Client: The target is a phosphopantetheine-binding protein from Haliscomenobacter, possibly one domain of it: MAKKSKWTAEDRIIELIAWELNIPSSRINPHTDLVDDLYLDSVDKDLLIAKLESQFGVFLNQEQAAKIDTVRDASYFLQQNAA

The starting binder is an antibody Fv: VH: EVQLQQSGPELVKPGASVKMSCKASGYTFILFYMHWVKQKPGQGLEWIGYINIYYGNTKYNEKFKGKATLTSDKSSSTAYMELSSLTSEDSAVYYCARGFPPDYWGQGTLVTVSA VL: DIVMTQSPATLSVTPGDRVSLSCRASQSVKHLLHWYRQKSHESPRLLIKYVSELDSGIPSRFSGSGSGSDFTLSINSVEPEDVGVYYCQNQKDKPLTFGSGTKLEIK

Here is the predicted structure of the unmutated complex.
């Protein structure tokens, strides 16, 4: 059986970022850094995180949001706070 | 409650342009994309494009480049679509739909192009 | 463009029947496959997102399954209110594309 559940949160985040930046999703992986690799400034990064919160129905506190550097970080905190 | 209220039906002549609106309420407007979708009577759904409300950039289905123009007004939480150089092939219901995926849809705007 | 092929085109059933609607993509859409129902004279309603996740307020008789390029929407006991046209939708690539629809009707 295919392992479909493994690529839920990370895959969704990658596809949202690809849509947001209008770039191929193949350029994004779990280790992609939002600032260093995608060149988001602090405002762009905050907006992206807010979009992720809205899309997943999750609210991250300031401490959690500050720890998000990579796609994997975002996936970790979104999944950790999901019901 | 999320709502998308679209402007009323339009009866227009070939060659004219029409601009329709989609007023959003019940959510943070700038955090969601707005899509536009065409449906001819008795037919399926055809994606026109979207607008990123915060940045204002757009992406169009190639079939609608030059036909459709998507804009928005953040202060009124309203998205707009303008259709130019209308022909009978443009007669359809046009929906706005928000988000990734499109999760809430407006009620539709009927455009009838008649000579 | 990713072509979404739905079958059957029309499905006539009796309340209580279990039904399955098929959607095939011309290339992999991964998990970025969604299902909508459109009742007569209404706008589409999101039923299932990301293959199998029910949207808020959708009855548990609806379910979704599949992977990559082959997907199924199932209703385990059809109700009269389920009549309408069902569309699958690709969100993997632009342009977003919809299937041609499956019309579900009660005989």
């Amino acid at each position: 059986m295919a392992k479909k559940s493994k690529w839920t949160a990370e895959d969704r985040i990658i596809e949202l970022i690809a849509w947001e930046l209008n770039i191929p999703s193949s350029r994004i992986n779990p280790h992609t850094d939002l600032v260093d690799d995608l060149y988001l400034d602090s405002v762009d990064k905050d907006l992206l995180i807010a979009k992720l919160e809205s899309q997943f129905g999750v609210f991250l506190n300031q401490e959690q949001a500050a720890k998000i550097d990579t796609v994997r970080d975002a996936s970790y905190f979104l999944q950790q706070n999901a019901a | 409650e999320v709502q998308l209220q679209q402007s009323g039906p339009e009866l227009v002549k070939p060659g004219a342009s029409v601009k329709m609106s989609c007023k959003a309420s019940g959510y943070t407007f700038i955090l969601f994309y707005m899509h536009w979708v065409k449906q001819k009577p008795g037919q399926g759904l055809e994606w026109i494009g979207y607008i990123n409300i915060y940045y204002g950039n757009t992406k169009y289905n190639e079939k609608f480049k030059g036909k459709a123009t998507l804009t928005s007004d953040k202060s009124s939480s309203t998205a707009y679509m303008e259709l130019s150089s209308l022909t009978s092939e443009d007669s359809a219901v046009y929906y706005c739909a928000r988000g990734f995926p499109p999760d809430y849809w407006g009620q539709g705007t009927l455009v009838t192009v008649s000579a | 463009d990713i072509v979404m092929t739905q079958s059957p085109a029309t499905l006539s059933v009796t309340p209580g029947d279990r039904v399955s609607l098929s959607c095939r993509a011309s290339q992999s859409v991964k998990h970025l496959l969604h299902w909508y129902r459109q009742k007569s004279h209404e706008s589409p309603r999101l039923l299932i997102k990301y293959v199998s996740e029910l949207d808020s307020g959708i009855p548990s008789r609806f379910s979704g399954s599949g992977s990559g390029s082959d997907f199924t929407l199932s209703i385990n006991s059809v109700e009269p209110e389920d009549v309408g046209v069902y569309y699958c939708q690709n969100q993997k690539d632009k342009p977003l594309t919809f299937g041609s629809g499956t019309k579900l009707e009660i005989k």

Where do they meet?

Consultant: On a mostly helical surface around target W19, which is surrounded by heavy Y33, Y50 and F100 and light Q91, K94 and L96. The heavy loops also reach target E20 and the stretch from D44 to S54, while the light chain forms salt bridges with target R12 and E15. Numbering is sequential along each chain. All structures and outcomes here are computed, and none is an experimental measurement.

Client: What does heavy F32Q, in CDR-H1, do?

Consultant: It is predicted to bind better and becomes the running best. Phenylalanine rests against target S54, whereas glutamine hydrogen bonds to it. A polar partner probably suits that hydroxyl better, even though heavy Y33 loses its bond to the backbone of target E20.

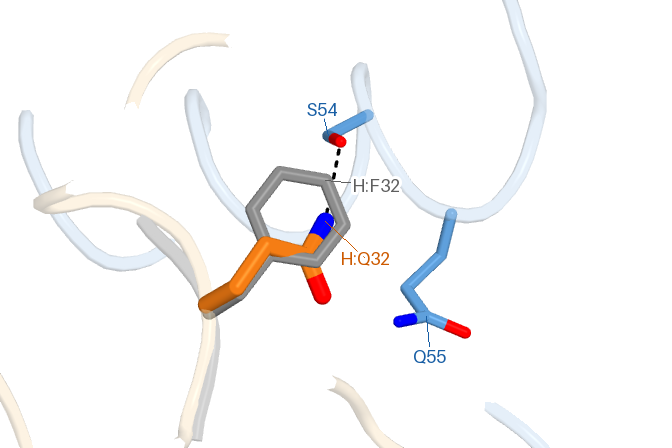
Heavy F32Q, with the old side chain gray, the new one orange, and target S54 and Q55 blue. These views use one predicted model apiece and draw its polar contacts as dashes; the discussion ignores those that don't recur across predictions.

Client: And light H31S, in CDR-L1?

Consultant: Predicted affinity decreases sharply. Both histidine and serine touch target W7, so no partner disappears. Serine is much smaller, however, and may cover the indole less well than a ring does.

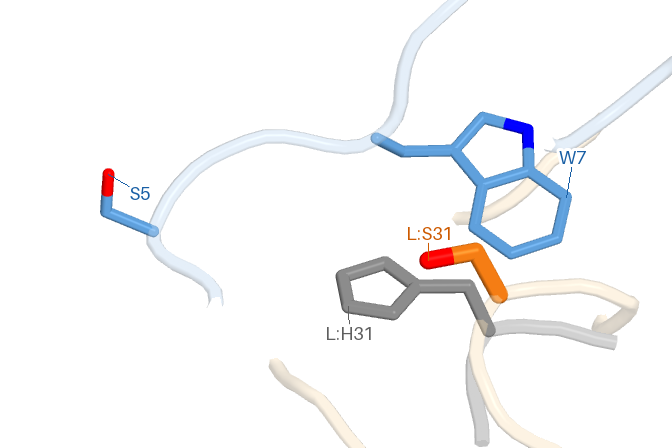
Light H31S beside target S5 and W7.

Client: What about its neighbor, with light L32Y?

Consultant: That is computed to be strongly unfavorable. Leucine lies against target E15, but with tyrosine the complex has no reliable predicted arrangement. The larger ring may not fit, though there are no trustworthy new contacts to confirm that.

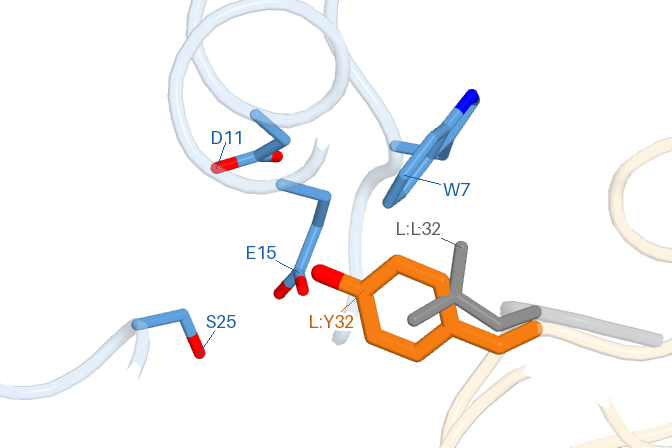
Light L32Y laid onto the earlier design's pose, with target W7, D11, E15 and S25.

Client: How does heavy Y50R, in CDR-H2, fare?

Consultant: Its predicted affinity is lower. Tyrosine packs against target W19; arginine keeps that contact and adds a hydrogen bond to the W19 backbone. The bond apparently does not repay the exchange of an aromatic ring for a flexible, charged chain.

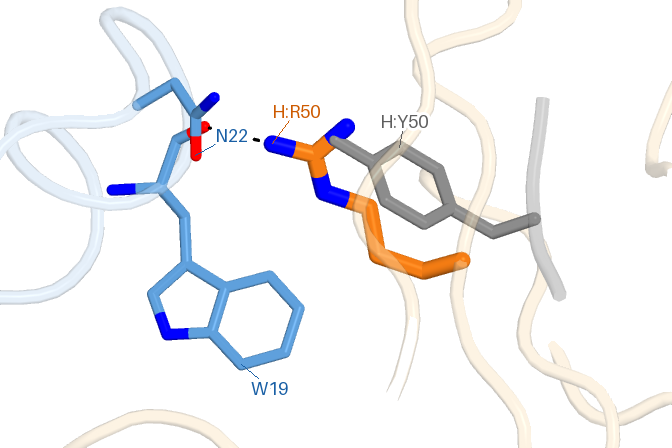
Heavy Y50R near target W19 and N22.

Client: What happens with light E53P, in CDR-L2?

Consultant: The variant is predicted to bind far worse. Glutamate makes a salt bridge with target R12, and the proline variant cannot be placed on the target with confidence. Proline removes the charge and constrains the backbone, and either effect could be responsible.

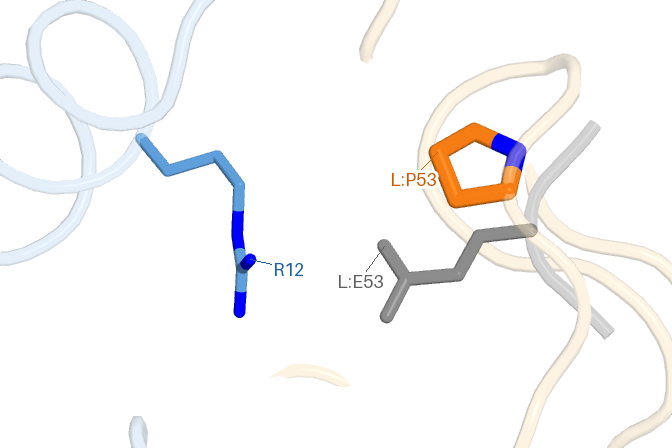
Light E53P with target R12.

Client: Back in CDR-L1, what about light L32K?

Consultant: Predicted affinity is much lower. As with tyrosine, leucine's contact with target E15 gives way to an uncertain binding mode. Lysine might seem a natural partner for glutamate, but the two substitutions together suggest that this spot needs a compact, nonpolar side chain.

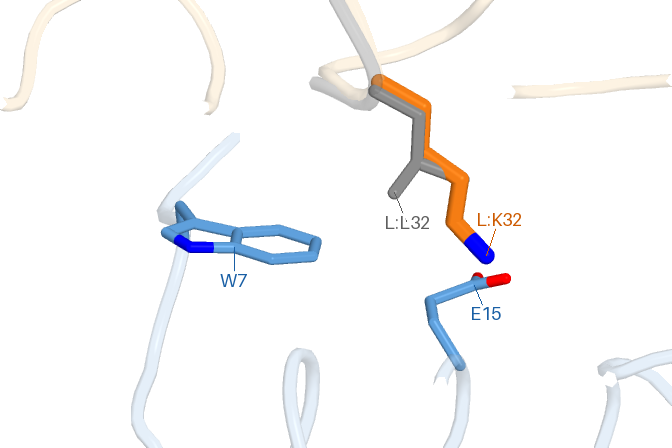
Light L32K laid onto the earlier design's pose, with target W7 and E15.

Client: And light K94L, in CDR-L3?

Consultant: Predicted affinity is about unchanged, so the running best keeps lysine. Leucine still lies against target W19 but cannot make lysine's hydrogen bond to target N22, and heavy H35 loses touch with W19. Those contacts seem either minor or offset by the leucine.

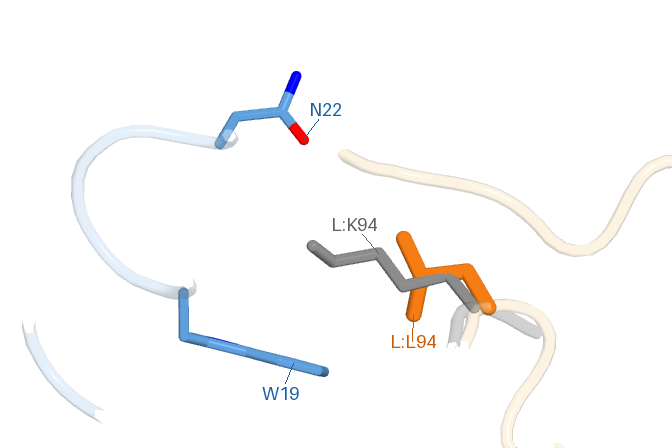
Light K94L beside target W19 and N22.

Client: What does heavy Y33E, in CDR-H1, give?

Consultant: It is inferior by the score. Tyrosine packs against target W19 and hydrogen bonds to target E20. Glutamate still touches W19, hydrogen bonds to it and forms a salt bridge with target K51, but it puts a negative charge beside E20. Heavy N52 also loses its bond to K51, and heavy Y55 its contact with target L47. Repulsion, the missing ring and these losses plausibly outweigh the gains.

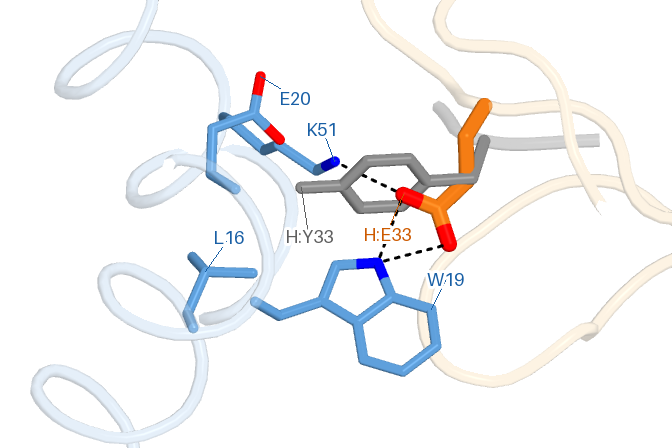
Heavy Y33E among target L16, W19, E20 and K51.

Client: And the neutral counterpart, heavy Y33Q?

Consultant: Predicted affinity decreases greatly. No dependable pose emerges to show what replaces tyrosine's contacts with target W19 and E20. Since glutamine is uncharged, repulsion cannot explain both substitutions, and loss of the tyrosine ring and hydroxyl is the likelier common cause.

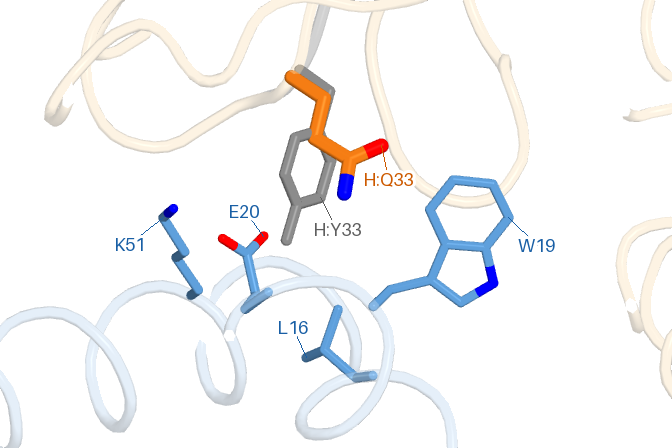
Heavy Y33Q with target L16, W19, E20 and K51.

Client: In the same loop, how about heavy L31T?

Consultant: It is far inferior by the score. Leucine sits against target A50, while the shorter threonine only grazes target L47, A50 and K51. Contacts shift elsewhere too: heavy Y54 meets target V43, and light Y50 and K94 gain hydrogen bonds to target Q55 and the W19 backbone, respectively. Meanwhile heavy N52 loses target K51, and light L96 leaves W19. Leucine's nonpolar reach may help seat the whole binder.

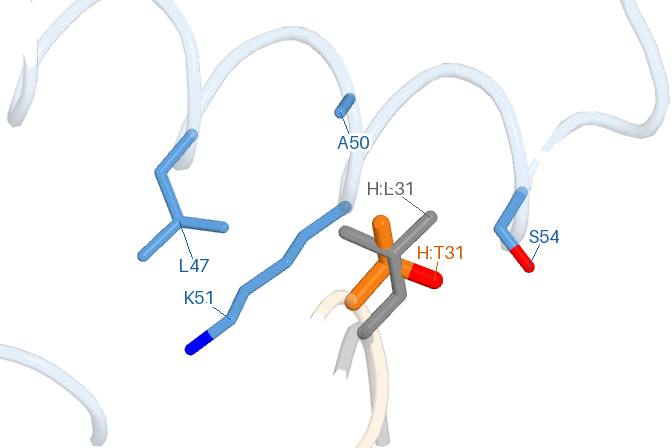
Heavy L31T near target L47, A50, K51 and S54.

Client: What about light H31F, in CDR-L1?

Consultant: Predicted affinity increases, and this substitution joins heavy F32Q in the running best. Histidine contacts only target W7, whereas phenylalanine also lies against target D11, R12 and E15. Its ring probably covers the carbon portions of those charged side chains. That fits the serine result, as this position seems to reward a broad surface.

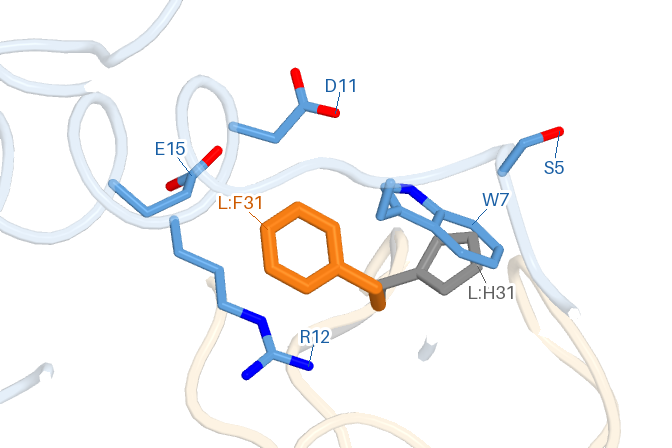
Light H31F among target S5, W7, D11, R12 and E15.

Client: And heavy N57T, in CDR-H2?

Consultant: It is computed to be roughly neutral and is not carried forward. Neither asparagine nor threonine makes a lasting contact with the target, so there is presumably little to gain or lose.

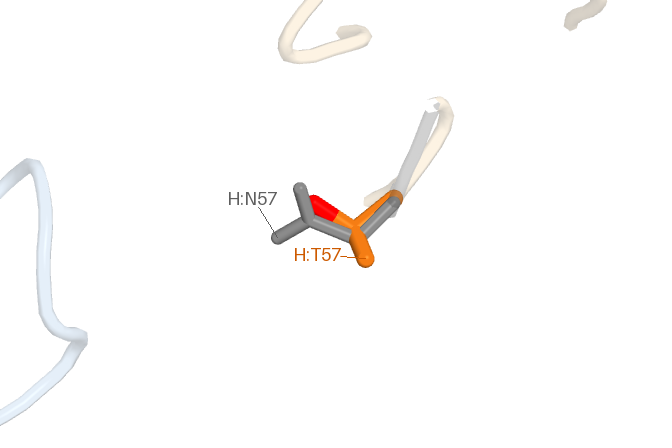
Heavy N57T, with no target residue close enough to be drawn.

Client: How does light K94R, in CDR-L3, compare?

Consultant: It is predicted to bind about as well as the running best, so lysine stays. Arginine preserves the packing with target W19 and the hydrogen bond to target N22, and adds a bond to the W19 backbone. Lysine, leucine and arginine all offer a hydrocarbon stretch to W19, which may matter more than what their tips do.

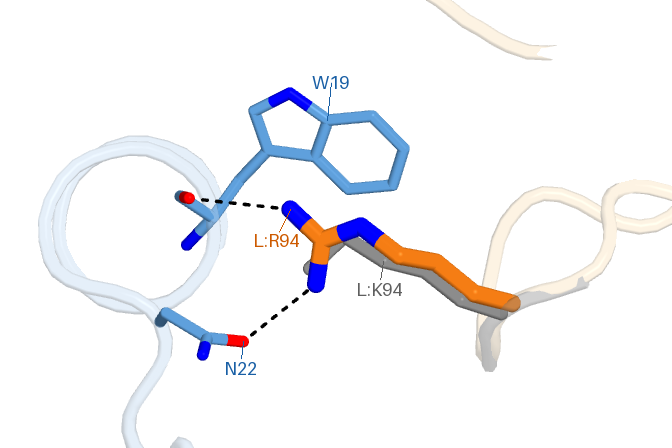
Light K94R with target W19 and N22.

Client: What happens with heavy N52D, in CDR-H2?

Consultant: The substitution is computed to be unfavorable. Asparagine hydrogen bonds to both target E20 and K51, as its amide can both donate and accept. Aspartate makes a salt bridge with K51 but confronts E20 with a like charge. As with heavy Y33E, an acid beside this pair appears to cost more than it earns.

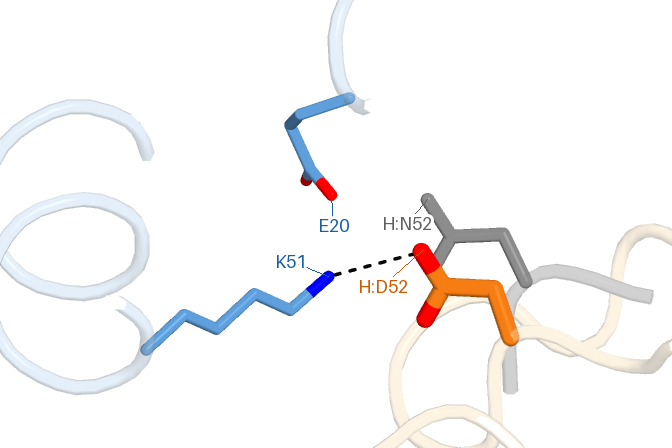
Heavy N52D beside target E20 and K51.

Client: And heavy P101A, in CDR-H3?

Consultant: It is predicted to bind worse. Neither residue touches the target consistently, so direct contacts do not explain it. However, the heavy F100 backbone loses its hydrogen bond to target Q55, and light K94 its bond to target N22. Proline may hold the loop in a useful shape.

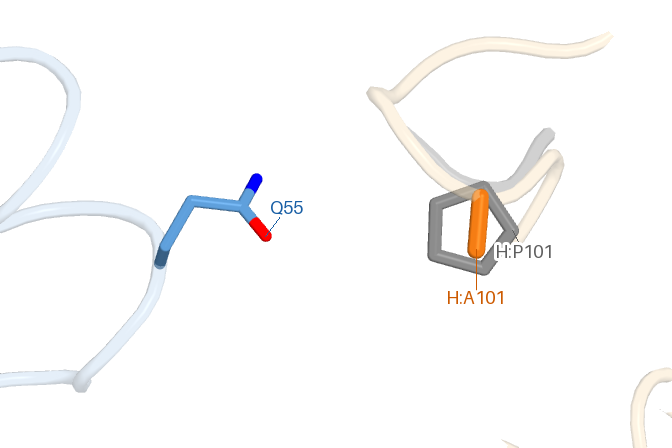
Heavy P101A near target Q55.

Client: What does light K30S, in CDR-L1, do?

Consultant: Predicted affinity hardly moves, and the running best stands. Lysine's salt bridge with target E15 disappears, and serine finds no stable partner. But light K92 now pairs with E15 and hydrogen bonds to target S25, which may compensate.

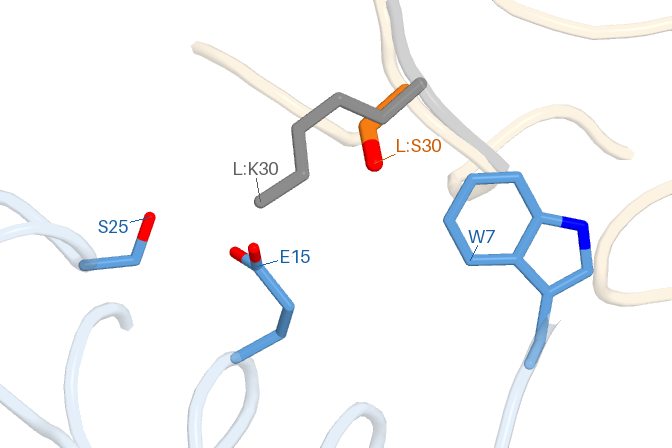
Light K30S with target W7, E15 and S25.

Client: Which design is best overall?

Consultant: The one carrying heavy F32Q and light H31F. It is predicted to bind far better than the start, with a confidently modelled interface. Its sequence is: VH: EVQLQQSGPELVKPGASVKMSCKASGYTFILQYMHWVKQKPGQGLEWIGYINIYYGNTKYNEKFKGKATLTSDKSSSTAYMELSSLTSEDSAVYYCARGFPPDYWGQGTLVTVSA VL: DIVMTQSPATLSVTPGDRVSLSCRASQSVKFLLHWYRQKSHESPRLLIKYVSELDSGIPSRFSGSGSGSDFTLSINSVEPEDVGVYYCQNQKDKPLTFGSGTKLEIK

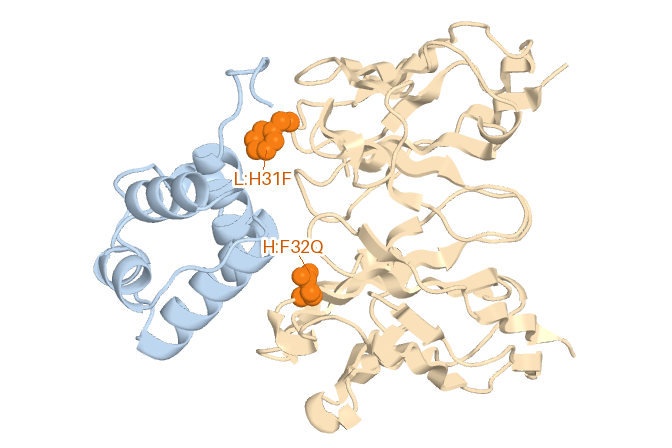
The whole final complex, with the target pale blue, the binder pale orange, and the side chains from heavy F32Q and light H31F as orange spheres.

Client: So what does this target want from a binder?

Consultant: The predictions favor aromatic packing around target W19, particularly from heavy Y33 and Y50, and a broad ring at light 31 against target W7 and the adjacent helix. They favor leucine at heavy 31 and light 32, and neutral amides at heavy 32, facing target S54, and heavy 52, bridging target E20 and K51. Light E53, opposite target R12, and heavy P101 also look worth keeping. Light 30, light 94 and heavy 57 tolerate the substitutions tried, without a predicted gain.

They argue against acids near target E20, against shrinking position 31 in either chain, and against a larger or charged residue at light 32. An added hydrogen bond or salt bridge is not enough to raise predicted affinity here when it costs a well-placed ring or brings like charges together.